The nanobody covers a patch of helices and loops on a helix-turn-helix protein from Oxalobacteraceae. This surface combines a loop phenylalanine and several aliphatic side chains with acidic and basic residues.

Target sequence: MQFNKNQFGVPQYPHDDARRLFVLASAIDLLERPTSSAIDDLTGIDKTTIDSEVDKLREQYGMVIHKFGEIYRIESWGKILNKEIVAKAMKAED

Starting nanobody: QVQLVETGGGLVQPGGSLRLSCTASGFSLSSYLMRWVRQAPGKGLEWLSGIIGRNDFVTYADSVKGRFTISRDNAKNTLYLQMNSLQPDDTAVYFCAAANLDGVGVSPGGGAPDYWGQGTQVTVSS

Residues belong to the binder unless marked as the target's, and numbering is sequential along each chain rather than by an antibody scheme. All structures, and all gains, losses and neutral effects, are computational estimates rather than measurements.

Initially, Arg35, Trp47 and Ala99 surround target Phe8, and Arg35 also hydrogen-bonds to target Gln7. Phe57 lies against target Leu30, Ala87, Met90 and Lys91, while Leu101 meets target Ala38, Asp41 and Leu42. Each variant is compared with the parent sequence, meaning the best design so far.

## Variant 1

Asp102Gly and Ala112Pro, both in CDR3, are together predicted to strengthen binding. Asp102 only grazes target Arg33, whereas Gly102 forms a backbone hydrogen bond to target Asp41. Proline turns a marginal contact into packing against target Phe8 and Asp41, although Arg35 loses one hydrogen bond to target Gln7. Removing a negative charge near an aspartate and stiffening the loop may both help. This variant becomes the parent sequence.

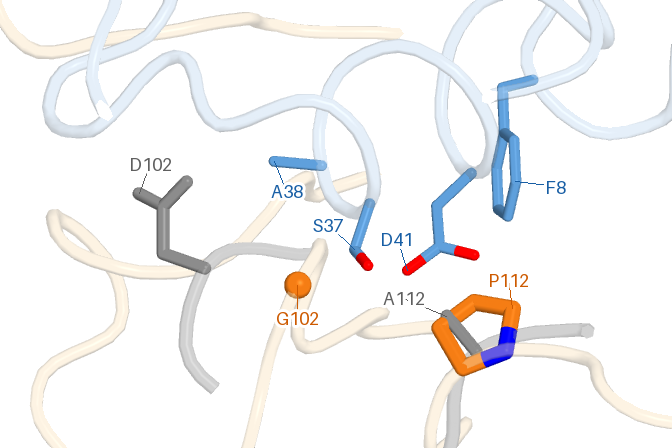
Asp102Gly and Ala112Pro, with old side chains in gray, new ones in orange, and target Phe8, Ser37, Ala38 and Asp41 in blue. These views use one predicted model apiece and draw its polar contacts as dashes; some don't hold up in repeat predictions, and the text doesn't count them.

## Variant 2

Arg35Trp in CDR1 is predicted to impair binding severely. Arginine contacts target Phe8 and the backbone of target Gln7, and a broad, rigid indole may not fit that space. No reliable pose emerges.

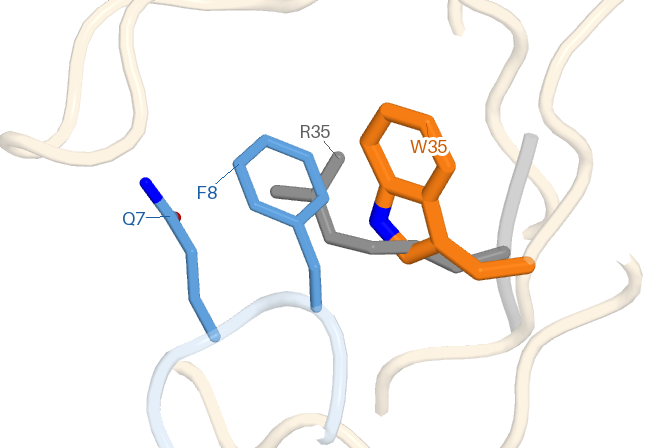
Arg35Trp with target Gln7 and Phe8.

## Variant 3

Ser31Gly in CDR1 is expected to leave affinity essentially unchanged. Neither residue makes a lasting target contact, and the parent sequence keeps serine.

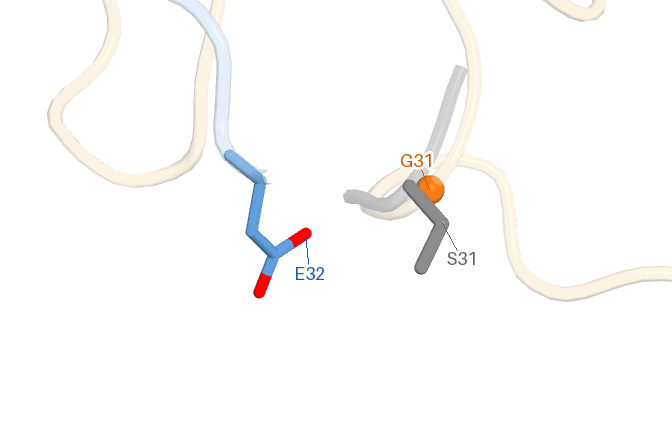
Ser31Gly with target Glu32.

## Variant 4

With Ser31Arg, Arg54His, Phe57Trp and Gly102Lys, spanning all three CDRs, the nanobody is predicted to bind far more weakly. It cannot be placed with confidence. Larger side chains may disrupt Phe57's packing or Gly102's hydrogen bond, but no replacement can be singled out.

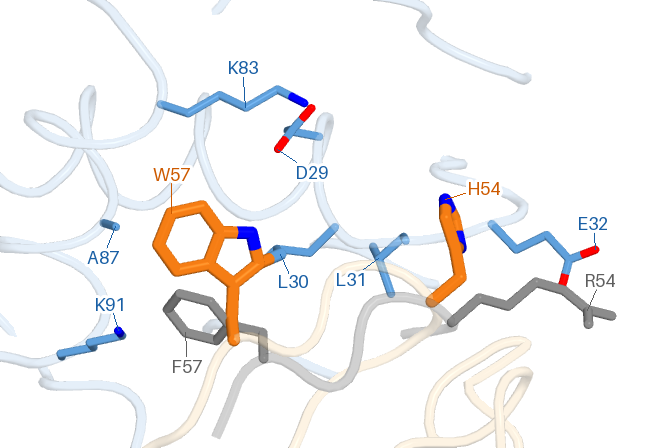
Phe57Trp and Arg54His with target residues including Leu30, Glu32, Ala87 and Lys91.

## Variant 5

Arg54Tyr in CDR2 and Ala99Phe in CDR3 are expected to reduce affinity sharply. Arg54 only brushes target Glu32, whereas Ala99 sits against target Phe8, where an added ring could cause crowding. Without a dependable pose, this remains tentative.

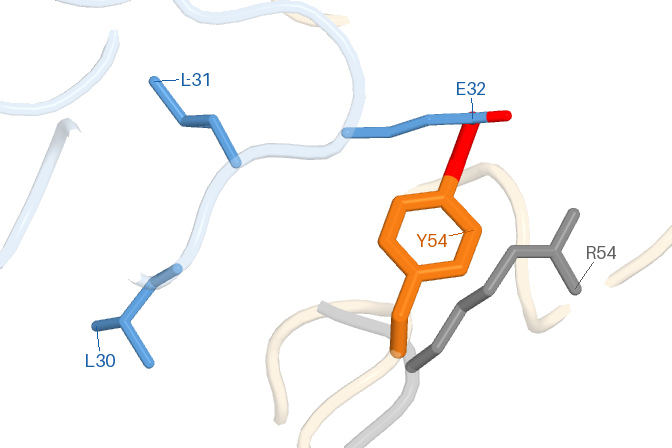
Arg54Tyr with target Leu30, Leu31 and Glu32.

## Variant 6

Ala99Asn alone is predicted to weaken binding greatly. Asparagine still touches target Phe8, but Pro112 loses its packing on that ring and Gly102 its bond to target Asp41. A larger, polar residue here seems to displace other parts of CDR3.

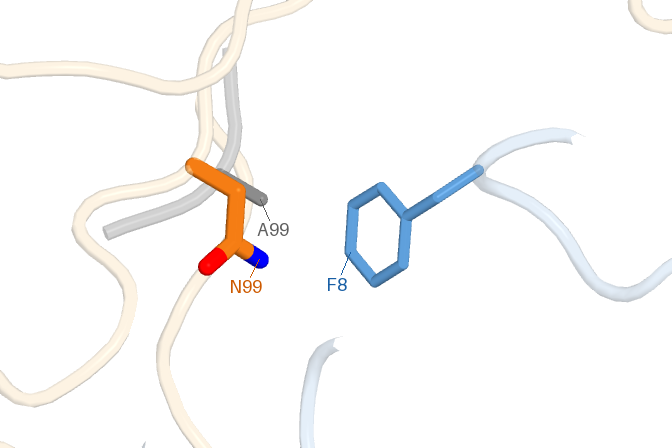
Ala99Asn with target Phe8.

## Variant 7

The CDR2 variant Val58Trp is expected to be a weaker binder. Both side chains scarcely reach target Lys91, so the contacts do not explain the loss.

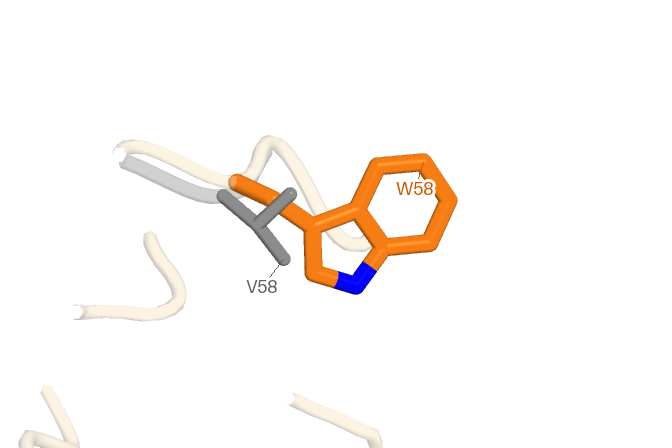
Val58Trp, with no target residue near enough to draw.

## Variant 8

Arg35Thr and Phe57Val, in CDR1 and CDR2, are predicted to impair binding heavily, and no credible pose results. Both shorten interface side chains, probably withdrawing contact from target Phe8 and from the hydrophobic patch around target Leu30 and Met90.

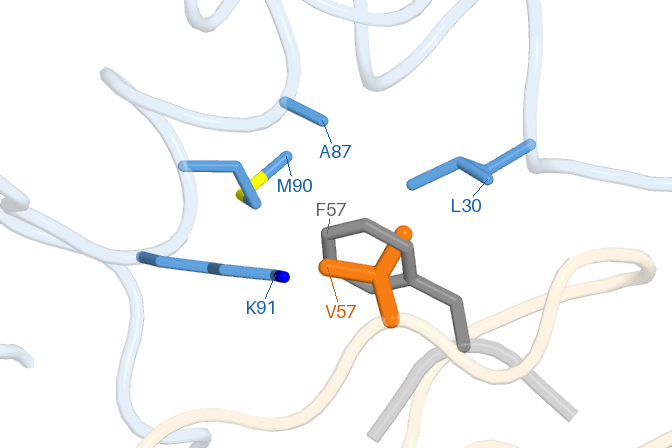
Phe57Val with target Leu30, Ala87, Met90 and Lys91.

## Variant 9

Val106Arg in CDR3 is expected to enhance affinity. Valine has no persistent target contact, while the long, positively charged arginine forms a salt bridge with target Asp41, the likely source of the gain. The replacement joins the parent sequence.

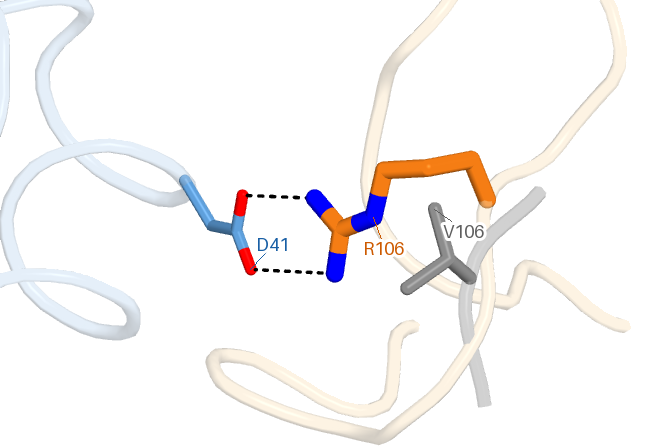
Val106Arg with target Asp41.

## Variant 10

Arg54Lys in CDR2 is predicted to make little difference to binding. In the current parent sequence, Arg54 packs against target Glu32 and forms a salt bridge with it; lysine merely skims target Asp29, Leu30 and Leu31. That bridge therefore appears to contribute little. Arginine stays.

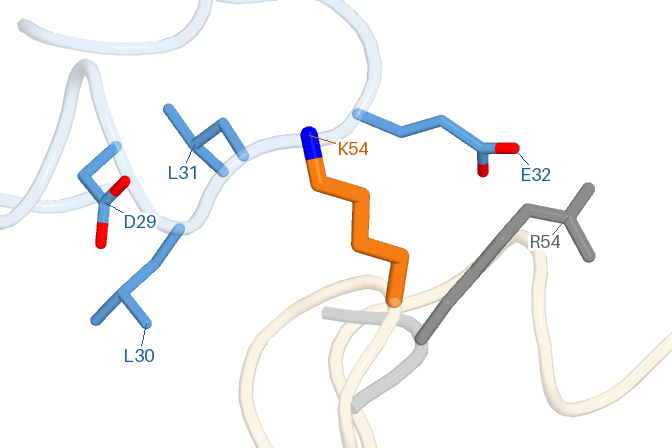
Arg54Lys with target Asp29, Leu30, Leu31 and Glu32.

## Variant 11

Leu29Ile and Tyr32Phe in CDR1, Val58Ala in CDR2 and Gly109Arg in CDR3 are jointly predicted to improve binding. Position 58 still only grazes target Lys91, the others make no stable contact before or after, and Arg54 loses its packing and salt bridge with target Glu32. The contacts leave the gain unexplained. All four replacements are carried forward.

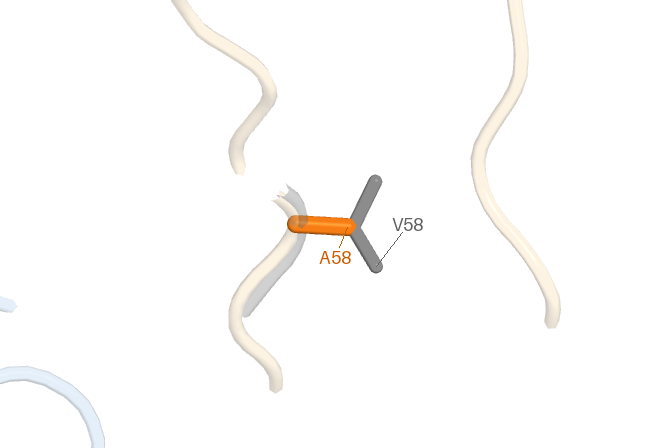
Val58Ala, with no target residue within drawing range.

## Variant 12

Arg35Thr and Phe57Val, now combined with Asn100Arg and Gly102Leu in CDR3, are expected to reduce affinity drastically. No trustworthy pose is found. Asn100 and Gly102 both adjoin target Asp41, but the first pair is already damaging in variant 8, so the effect of the additions is unclear.

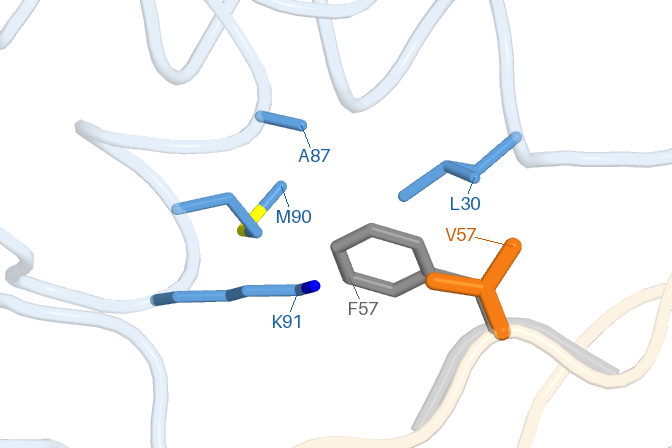
Phe57Val, overlaid on the earlier pose, with target Leu30, Ala87, Met90 and Lys91.

## Variant 13

A variant with Ser30His, Ser31His and Arg35Leu in CDR1 and Gly102His in CDR3 is predicted to bind much more weakly. The pose shifts: His31 gains a hydrogen bond to target Glu32, His30 makes no steady contact, and Leu35 still meets target Phe8. However, target Asp41 loses its bonds to positions 102 and 106, Leu101 leaves target Ala38, and Pro112 leaves target Phe8. The new bond apparently cannot offset the disruption of CDR3.

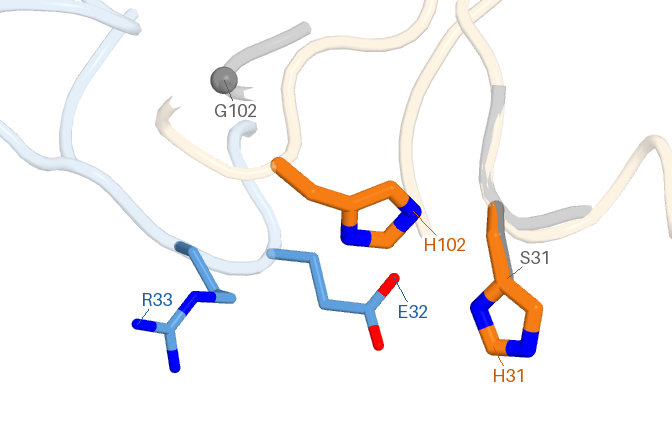
Gly102His and Ser31His with target Glu32 and Arg33.

## Variant 14

Phe57Tyr in CDR2 is predicted to weaken binding. The ring still lies against target Leu30, Met90 and Lys91, but trades packing on target Ala87 for a hydrogen bond to its backbone. That bond may not repay the cost of removing water from the hydroxyl in a largely nonpolar site.

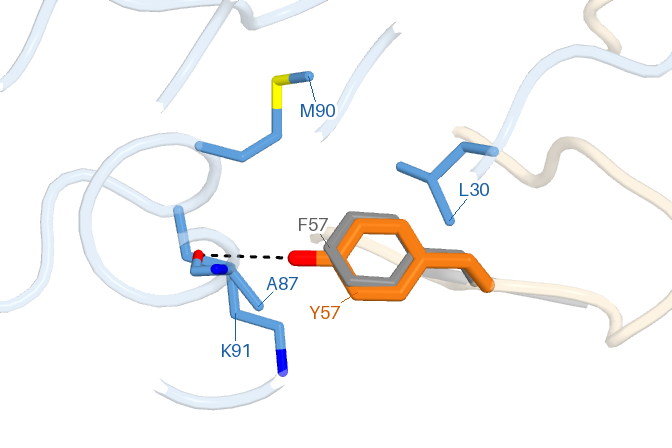
Phe57Tyr with target Leu30, Ala87, Met90 and Lys91.

## Variant 15

Ser30Tyr, Arg35Gln, Arg54Lys and Pro112Glu, spread across the CDRs, give what is expected to be a far weaker binder. Tyr30 packs against target Glu32, Gln35 retains contact with target Phe8, and Lys54, Trp47 and Thr59 gain hydrogen bonds to the target backbone. Yet Glu112 gives up proline's packing on target Phe8 and Asp41, and Phe57 loses target Ala87. These losses, perhaps with repulsion from target Asp41, seem to outweigh the additions.

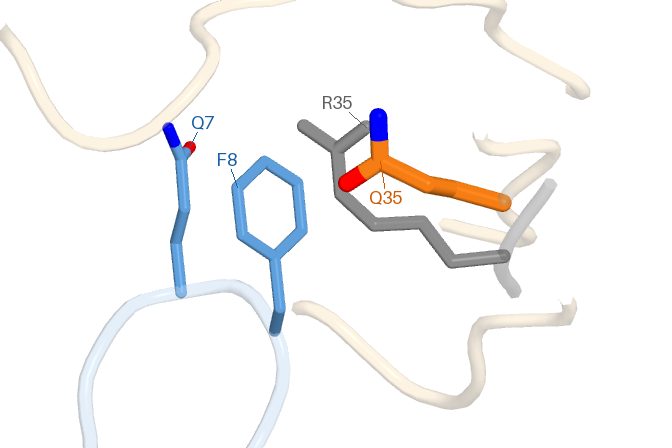
Arg35Gln with target Gln7 and Phe8.

## Variant 16

Ser30Asn in CDR1, Thr59Arg in CDR2, and Arg106Tyr and Pro112Met in CDR3 are predicted to impair binding greatly. Position 30 stays peripheral, and Met112 keeps proline's partners. Arg59 exchanges packing on target Lys91 for target Met90 and hydrogen-bonds to the backbone of target Phe8 and Gly9. Tyr106 forfeits the salt bridge to target Asp41, a plausible contributor given variant 9, though not isolated here.

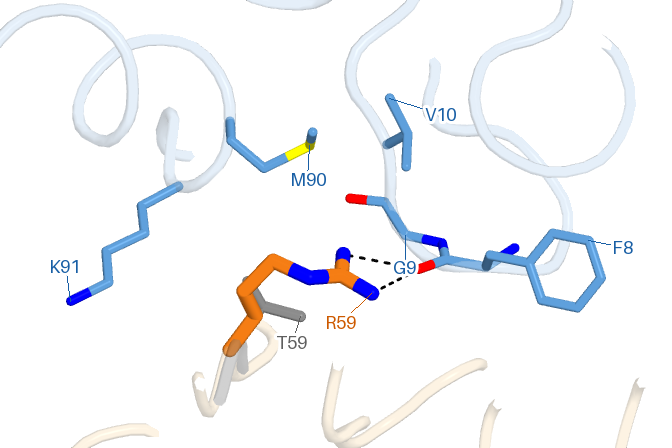
Thr59Arg with target Phe8, Gly9, Val10, Met90 and Lys91.

## Final design and target preferences

The best design is variant 11, which is predicted to bind far more tightly than the starting nanobody, through a confidently modelled interface. It carries Leu29Ile, Tyr32Phe, Val58Ala, Asp102Gly, Val106Arg, Gly109Arg and Ala112Pro.

Final sequence: QVQLVETGGGLVQPGGSLRLSCTASGFSISSFLMRWVRQAPGKGLEWLSGIIGRNDFATYADSVKGRFTISRDNAKNTLYLQMNSLQPDDTAVYFCAAANLGGVGRSPRGGPPDYWGQGTQVTVSS

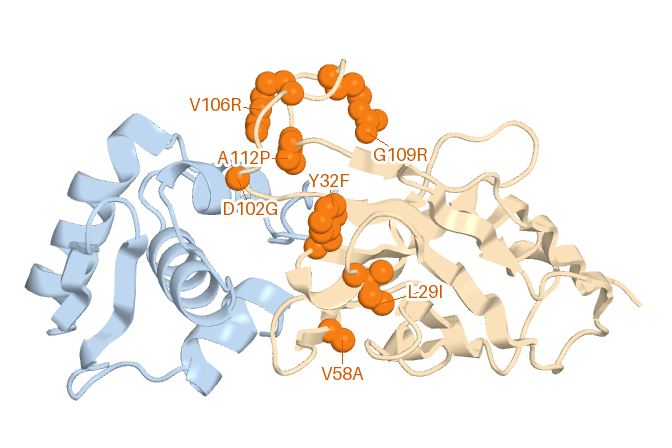
The final complex, with the target in pale blue, the binder in pale orange and side chains that differ from the start as orange spheres.

The predictions favor enclosing target Phe8 with Leu33, Arg35, Trp47, Ala99, Leu101 and Pro112, keeping a long arginine at 35 and a small side chain at 99. At target Asp41, they favor glycine at 102 for a backbone hydrogen bond and arginine at 106 for a salt bridge. Phenylalanine at 57 suits the patch around target Leu30 and Met90, with Thr59 packing on target Lys91 and the Tyr60 backbone bonding to target Lys5.

The predictions disfavor bulk at 58 and 99, a hydroxyl on the ring at 57, and combinations that enlarge 102 or put an acidic residue at 112. Extra hydrogen bonds elsewhere do not appear to compensate for disturbing the contacts around target Phe8 and Asp41.